# A nanobody on thioredoxin's active-site face

The target is thioredoxin from a bacterium, a small redox protein whose active site is the stretch from Trp31 to Cys35.

Target sequence: MGAVAELTGASFEQDVLKSEVPVLVDFWAPWCGPCRHIAPVVEELALENGESVKVAKVNIDDHPGIAESYGISSIPTLMVFKAGDVVERLVGVQPKQRMQEVLDAAKG

The binder is a nanobody, a single antibody domain that reaches its target mainly through three loops, CDR1, CDR2 and CDR3. Its residues are numbered here straight along the chain.

Starting binder sequence: QVQLQESGGGLVEAGGSLRLSCLGSGLPISRSDTGWFRQAPGKEREFVASITAADGSTNYADSVKGRFTISRDNAKNTVYLQMSSLKPEDTAVYYCAGLHDGTRLVWGQGTQVTVSS

Here is the predicted structure of the unmutated complex.
Amino acid sequence: MGAVAELTGASFEQDVLKSEVPVLVDFWAPWCGPCRHIAPVVEELALENGESVKVAKVNIDDHPGIAESYGISSIPTLMVFKAGDVVERLVGVQPKQRMQEVLDAAKG
Amino acid sequence: QVQLQESGGGLVEAGGSLRLSCLGSGLPISRSDTGWFRQAPGKEREFVASITAADGSTNYADSVKGRFTISRDNAKNTVYLQMSSLKPEDTAVYYCAGLHDGTRLVWGQGTQVTVSS
């Protein structure tokens, strides 16, 4: 149930920017229907990829500063971080296969 | 042109009531997840209440449960926040937000609510 880490301002730097593995970050809000729709898929990705990636989420209602820093104007938005840089951005609801493809590319 | 416009803010005594309105233009409230947020001076914006377009389900921040009610009138394309038992701590600029086409965040300009002790 907790395979997807909830990020705060403090934990974002350590768990995302300084991560030794790629990180998939789900920018979401509880009132966002499509966000809730993809949440189980994001959880599946976290469980299936093990320690080769990290999967995390940022509630933009609780952390508007992080959302602003990354220009989040649509939700859900998924970003893949590698070595502190954003290497992929997926806006809106995306198929699981597409999410896995961008994670696989980041692992290589 | 897609807009949300809040109205109904003002000065109210502690313990009083106020109803905020959020009028959608180019954003159909019946098909848009919407919510109310607030920002007090020197603080980050915080969630207050939401209503889901699909089934009308609502959610509230703990600080307002039992005192605030979100609702909508699809015929008027308007979302409401009925506030009661107001406290000085509820003083803030209140914002309406919505998801245009299910994904794009649209924010209103805000309406000031001031609760005097």

What does the site offer? On the target, Trp31 presents a broad aromatic surface, with Cys32, Gly33 and Pro34 beside it and the positively charged Arg36 close by. Across from these lies a loop running through Ser73, Ser74 and Ile75.

In the starting design, binder residues Asp33, Phe37, Ser50, Ala97, Leu99 and Leu105 all rest against target Trp31. Asp33 also hydrogen-bonds to the backbone of Gly33, Thr52 hydrogen-bonds to Arg36, and Thr103 and Leu105 pair backbone to backbone with Ile75 and Ser73.

Everything here, structures and outcomes alike, is computed: the complexes are predicted, then judged at the interface, and nothing is measured. At each step, one or more mutations are made to the running best. What happens?

## Ala97Phe/Gly102Leu

Is binding to the target worse or better with Ala97Phe/Gly102Leu, two changes in CDR3?

Prediction: far worse, so the running best stays as it is. Ala97 is a small residue against target Trp31, and Gly102 lightly meets Pro34 and Ile75. With Phe and Leu there, the model finds no placement it trusts. Both new side chains are much larger, so crowding is a plausible cause, though the pair cannot say which one matters.

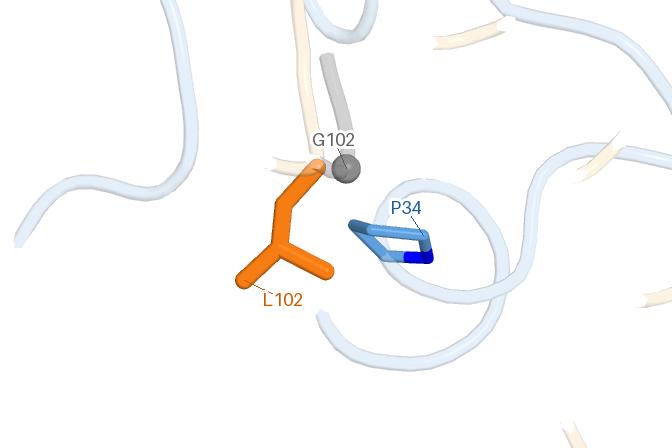
Close-up of Gly102Leu near target Pro34, with the old side chain gray, the new one orange and the target's residues blue. The close-ups each come from a single predicted structure, whose polar contacts are dashed; the description keeps to bonds found in a majority of the models.

## Asp33Gln/Arg104Ala/Leu105Met

Is Asp33Gln/Arg104Ala/Leu105Met, one change in CDR1 and two in CDR3, an upgrade over the running best for binding?

Prediction: no, it's a downgrade, and the mutations are dropped. Gln33 keeps no steady contact, so both the touch on Trp31 and the hydrogen bond to Gly33 disappear. Met105 still meets Trp31 but now pairs with Ile75 instead of Ser73, and Ala104 touches its surroundings only lightly. The whole binder shifts, and Ser50 and Leu99 lose their hold on Trp31. Losing the charged Asp33 may contribute, but three changes at once leave the blame shared.

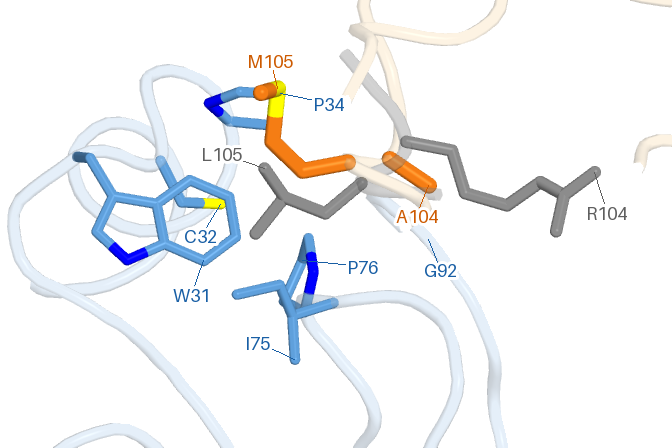
Close-up of Leu105Met and Arg104Ala, the old binder laid onto the new pose, with target residues Trp31, Cys32, Pro34, Ile75, Pro76 and Gly92.

## Leu99Tyr

Is the Leu99Tyr variant a weaker or stronger partner for the target?

Prediction: weaker, it appears, and by a large margin; Leu99 stays. This CDR3 leucine sits against target Trp31, Cys32 and Ile75. With Tyr in its place, the predicted complex is no longer dependable. Tyr is bulkier and carries a polar hydroxyl, which probably suits this greasy spot less well than compact Leu.

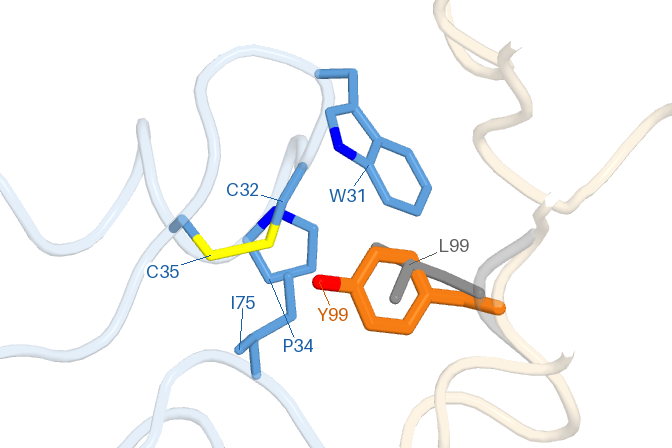
Close-up of Leu99Tyr, the variant laid onto the earlier design's pose, with target residues Trp31, Cys32, Pro34, Cys35 and Ile75.

## Leu105His

Can anyone say whether Leu105His, in CDR3, is likely to hurt the interaction with the target?

Prediction: yes, it likely hurts it badly, and the running best is unchanged. Leu105 touches Trp31, Ser73 and Ile75 on the target and pairs with Ser73 through its backbone. With His, no reliable pose emerges. His is more polar than Leu, a likely handicap beside Trp31 and Ile75.

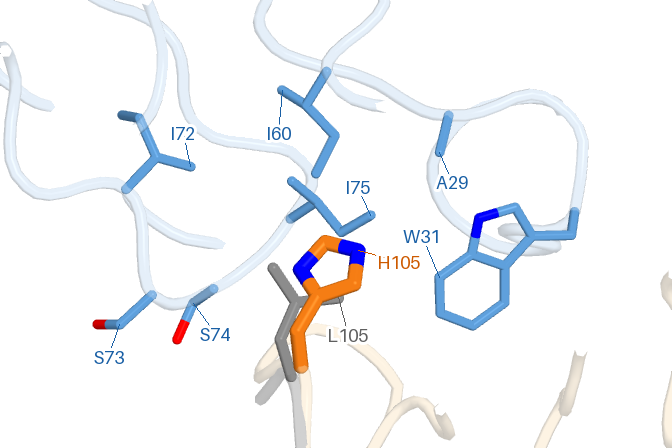
Close-up of Leu105His, the variant laid onto the earlier design's pose, with target residues Ala29, Trp31, Ile60, Ile72, Ser73, Ser74 and Ile75.

## Thr103Met

If Thr103Met were adopted, would it be worth keeping for binding purposes?

Prediction: not especially; binding barely changes, and Thr103 is kept. Thr103, in CDR3, makes two kinds of hydrogen bond to the backbone of target Ile75, one from its own backbone and one from its side chain. Met103 keeps the first, loses the second and gains contact with Ser74. The new contact may roughly offset the lost bond.

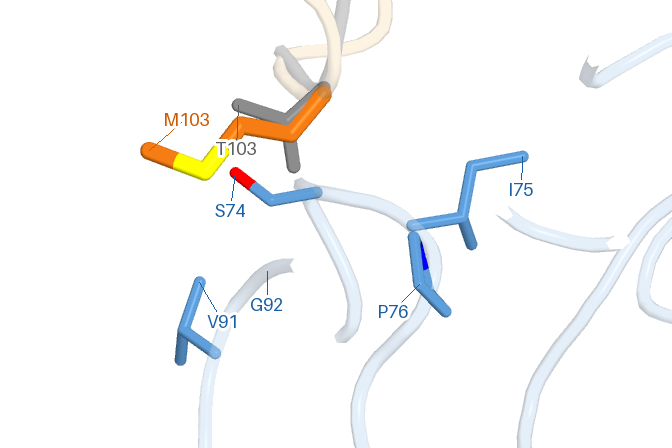
Close-up of Thr103Met with target residues Ser74, Ile75, Pro76, Val91 and Gly92.

## Thr103Ile

Same position, different side chain: is binding worse or better with Thr103Ile?

Prediction: worse, so Thr103 remains. Ile103 also keeps the backbone pairing with Ile75 and loses the side-chain hydrogen bond. It even touches more of the target than Met103 does, reaching Ser74, Ile75 and Gly92. The contacts therefore don't explain why Ile fares worse than Met; they show only that extra greasy contact is no guarantee of a gain.

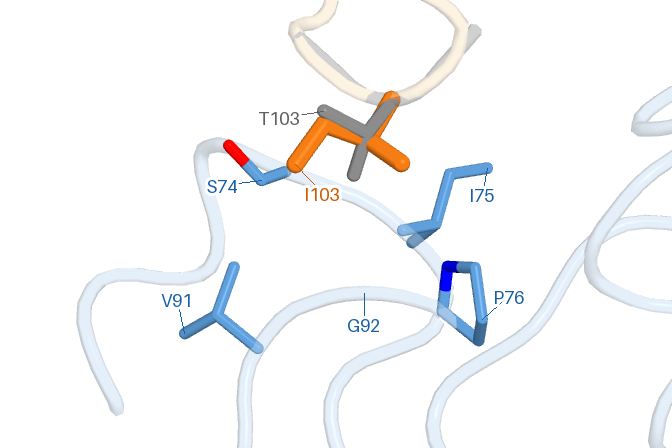
Close-up of Thr103Ile with target residues Ser74, Ile75, Pro76, Val91 and Gly92.

## Ser50Ile/Thr103Val

Is Ser50Ile/Thr103Val, joining a CDR2 change to one in CDR3, an upgrade over the running best?

Prediction: no, it's a steep downgrade, and neither mutation is kept. Ser50 lies against target Trp31, while Thr103 holds the backbone of Ile75. With both replaced, the model cannot settle the complex. Val cannot supply the side-chain hydrogen bond of Thr, and Ile is bulkier than Ser. Either could matter, and this step doesn't separate them.

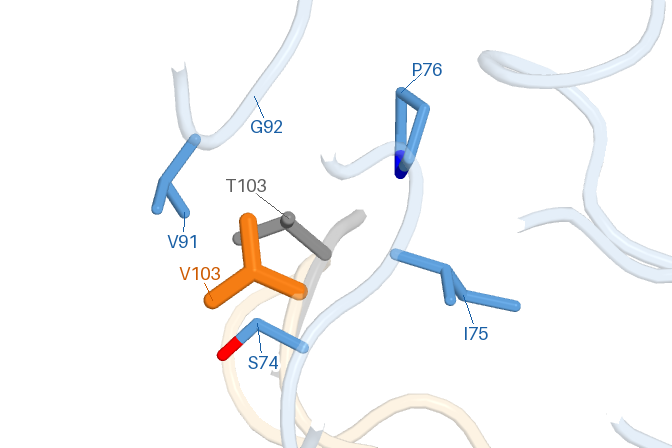
Close-up of Thr103Val with target residues Ser74, Ile75, Pro76, Val91 and Gly92.

## Asp33Ser/Ser50Arg/Gly102Lys

Is the Asp33Ser/Ser50Arg/Gly102Lys variant, with one mutation in each CDR, a weaker or stronger partner for the target?

Prediction: much weaker, it appears, and the running best stands. Asp33 and Ser50 both meet Trp31, Asp33 also bonds to Gly33, and Gly102 only skims Pro34 and Ile75. The variant yields no trustworthy pose. It removes one negative charge and adds two positive ones on a site that includes the target's own positive Arg36, so repulsion is a reasonable suspect. No single mutation can be singled out.

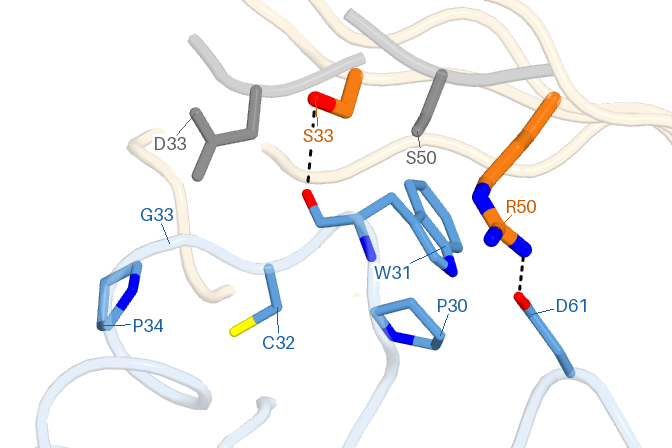
Close-up of Asp33Ser and Ser50Arg with target residues Pro30, Trp31, Cys32, Gly33, Pro34 and Asp61.

## Gly98Asn

Is Gly98Asn, in CDR3, likely to hurt the interaction with the target?

Prediction: yes, it likely hurts it, and Gly98 is retained. Position 98 itself changes little: Gly and Asn each make only slight contact with target Trp31. The difference shows up at Thr103, whose side chain gives up its hydrogen bond to Ile75 and merely rests against it. Asn is larger than Gly, so it may disturb the loop, but that is a guess.

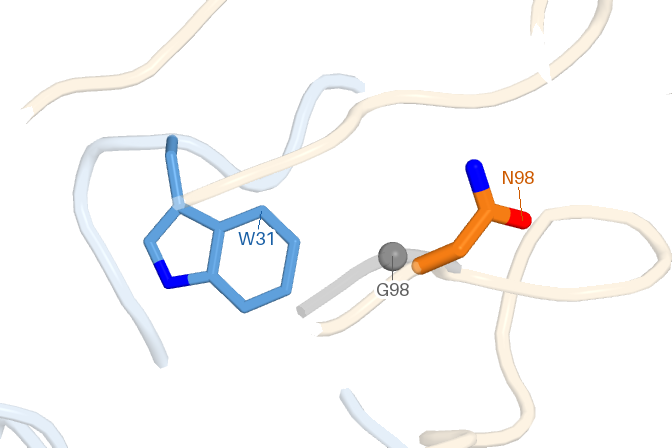
Close-up of Gly98Asn with target residue Trp31.

## Ala97Val/Gly98Val/Leu105Phe

If Ala97Val/Gly98Val/Leu105Phe, all in CDR3, were adopted, would it be worth keeping?

Prediction: no, binding declines sharply with it, and nothing carries over. Before the change, Ala97 and Leu105 lie against target Trp31, with Gly98 just meeting it. Afterwards, no pose can be relied on. All three replacements are larger, which points to crowding around Trp31, but the step cannot say where.

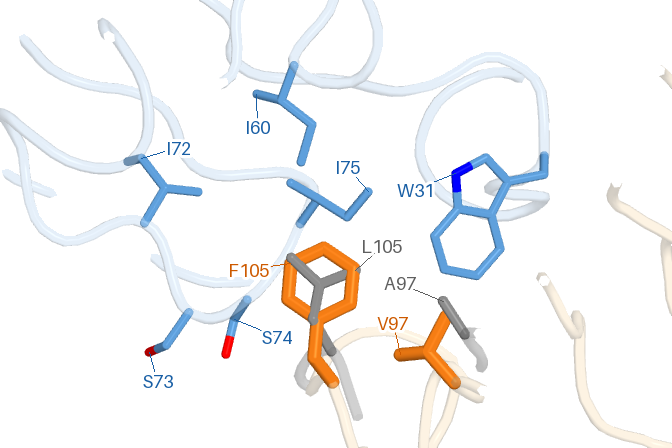
Close-up of Leu105Phe and Ala97Val with target residues Trp31, Ile60, Ile72, Ser73, Ser74 and Ile75.

## Gly98Pro/Arg104Thr/Leu105Val

Is binding worse or better with Gly98Pro/Arg104Thr/Leu105Val, again entirely in CDR3?

Prediction: far worse, and the running best holds. Gly98 and Arg104 make only light contact, with Trp31 and with Ser73 and Ser74 respectively; Leu105 is the substantial contributor. The predicted interface loses its definition. Pro is rigid where Gly is flexible, and Val is shorter than Leu, so either may be at fault.

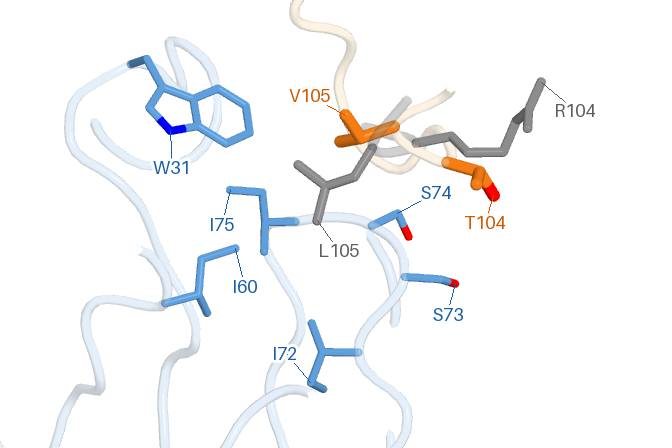
Close-up of Leu105Val and Arg104Thr with target residues Trp31, Ile60, Ile72, Ser73, Ser74 and Ile75.

## Thr34Met/Ser50Thr/Thr52Tyr

Is Thr34Met/Ser50Thr/Thr52Tyr, one change in CDR1 and two in CDR2, an upgrade over the running best?

Prediction: yes, it's an upgrade, and all three mutations are carried forward. Met34 still only brushes target Trp31, and Thr50 rests on it as Ser50 does. Position 52 changes most. Thr52 has a hydrogen bond to Arg36; Tyr52 instead bonds to the backbone of Pro30 and lies against Trp31 and Arg36. A large aromatic ring with a hydroxyl can do both jobs, so Tyr52 is the likeliest contributor, though the step doesn't isolate it.

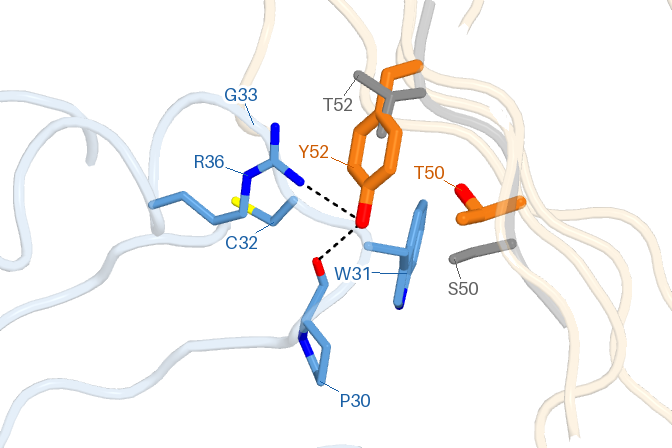
Close-up of Thr52Tyr and Ser50Thr with target residues Pro30, Trp31, Cys32, Gly33 and Arg36.

## Met34Ile/Thr50Ser

Is the Met34Ile/Thr50Ser variant, which returns position 50 to its starting residue, a weaker or stronger partner?

Prediction: stronger, it appears, so Ile34 and Ser50 join Tyr52 in the running best. The direct contacts of positions 34 and 50 with target Trp31 look the same as before. The gains are nearby: Phe37 now meets Asp61, and Tyr52 reaches Gly33. Smaller Ser50 may give its neighbors room, but the two mutations come together.

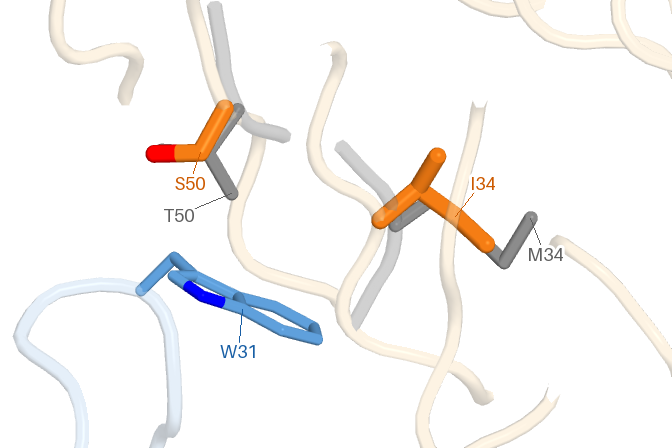
Close-up of Thr50Ser and Met34Ile with target residue Trp31.

## Ile34Val/Tyr52Thr

Is Ile34Val/Tyr52Thr, which puts Thr back at position 52, likely to hurt the interaction with the target?

Prediction: yes, it likely hurts it severely, and Ile34 and Tyr52 stay. Val34 grazes Trp31 just as Ile34 does. Tyr52, however, contacts Trp31, Gly33 and Arg36 and hydrogen-bonds to Arg36 and to the backbone of Pro30; Thr52 retains only a faint touch on Arg36. The smaller side chain probably cannot cover the same ground, although Val34 may share the blame.

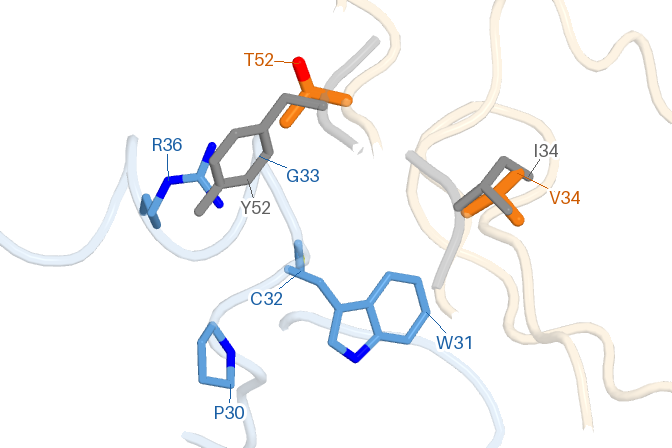
Close-up of Tyr52Thr and Ile34Val with target residues Pro30, Trp31, Cys32, Gly33 and Arg36.

## Ser50Ala/Arg104Tyr

If Ser50Ala/Arg104Tyr, one mutation in CDR2 and one in CDR3, were adopted, would it be worth keeping?

Prediction: no, binding declines steeply with it, and both are set aside. Yet Ala50 still rests against target Trp31, and Tyr104 makes firmer contact with Ser74 than Arg104 does. The contacts don't account for so large a drop.

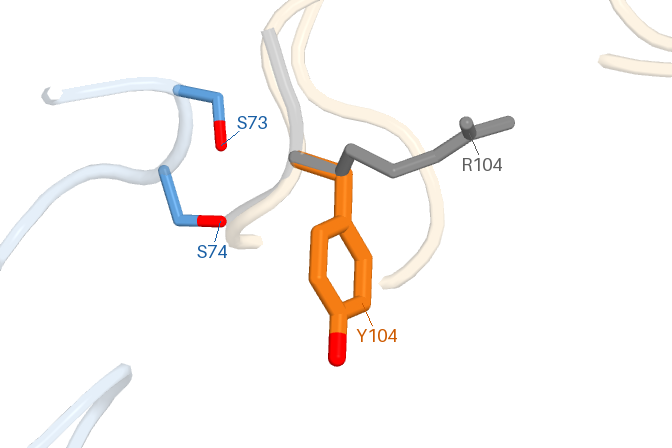
Close-up of Arg104Tyr with target residues Ser73 and Ser74.

## Gly35Ala

Is binding worse or better with Gly35Ala, at the end of CDR1?

Prediction: better, and Ala35 enters the running best. Gly35, which has no side chain, only skims target Trp31; Ala35 rests properly against it. One added methyl group is a small, nonpolar gain beside an aromatic ring, and since this mutation is tested alone, the predicted improvement belongs to it.

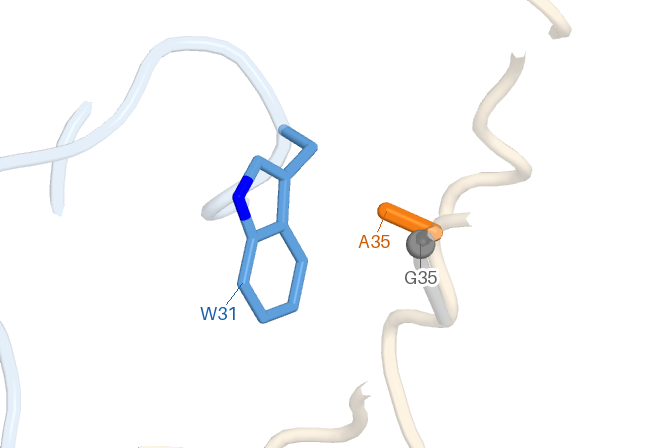
Close-up of Gly35Ala with target residue Trp31.

## Ser50Ile

Is Ser50Ile, now on its own, an upgrade over the running best?

Prediction: no, it's a severe downgrade, and Ser50 stays. Ser50 lies against target Trp31; with Ile there, the model no longer commits to a pose. Ile is larger and nonpolar, and the likely problem is too little space. Here the mutation stands alone, so this predicted loss is its own.

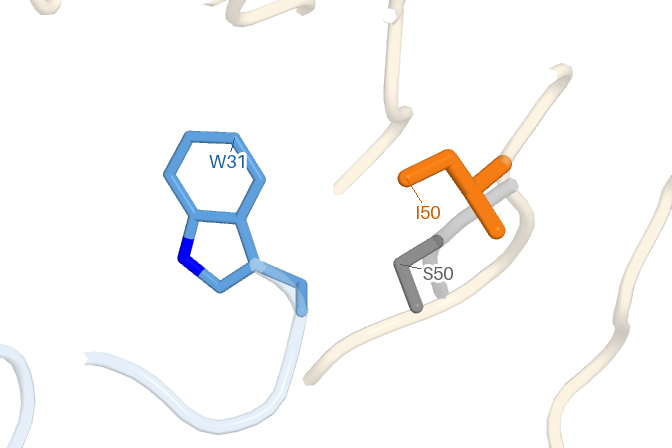
Close-up of Ser50Ile with target residue Trp31.

## The overall best

The best design is therefore the one carrying Thr34Ile, Gly35Ala and Thr52Tyr relative to the start. It is predicted to be far better than the starting design, with a confidently modelled interface.

Final binder sequence: QVQLQESGGGLVEAGGSLRLSCLGSGLPISRSDIAWFRQAPGKEREFVASIYAADGSTNYADSVKGRFTISRDNAKNTVYLQMSSLKPEDTAVYYCAGLHDGTRLVWGQGTQVTVSS

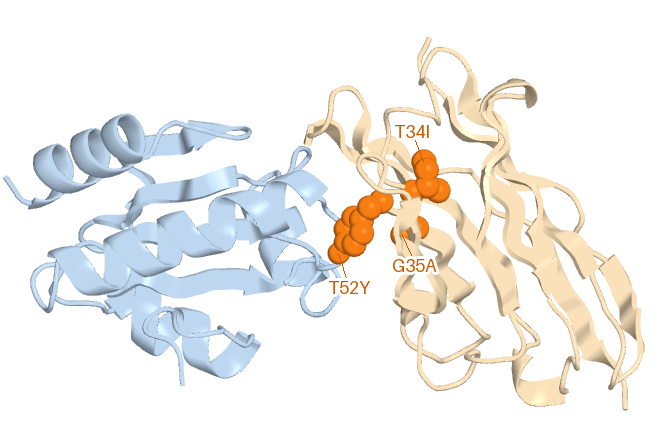
The whole final complex, target pale blue and binder pale orange, with the side chains that differ from the start as orange spheres.

## What this target wants from a binder

What do the predictions favor? Above all, close cover of target Trp31 by side chains that fit.

At position 52, they favor a large aromatic residue with a polar tip. Tyr reaches Pro30, Trp31, Gly33 and Arg36; Thr does much less, though both comparisons include other mutations. At position 35, Ala is better than Gly. At position 34, Ile sits in the best design, but its contact is slight and its own effect is never isolated.

At position 50, keep it small. Ser serves well, Ile alone is very damaging, and Thr appears in one improved design before Ser replaces it in a better one. Small size may not be enough, since Ala fails alongside Arg104Tyr.

In CDR3, Leu is the safest choice at 99 and 105. Tyr at 99 and His at 105 each do great harm alone, while Met, Phe and Val at 105 appear only in failed combinations. Keep Ala97, Gly98 and Gly102 small: Asn98 alone is worse, and the other larger replacements fail in company. Thr103 is worth keeping for its hold on Ile75, though Met is about as good. Arg104 has no replacement that helps, but none is tested alone.

In CDR1, retain Asp33, which meets Trp31 and bonds to Gly33; both designs that replace it do worse, again with other changes present.

What should be avoided, then? Bulk forced in beside Trp31, polar groups in place of the CDR3 leucines, and the assumption that more contact always means stronger predicted binding.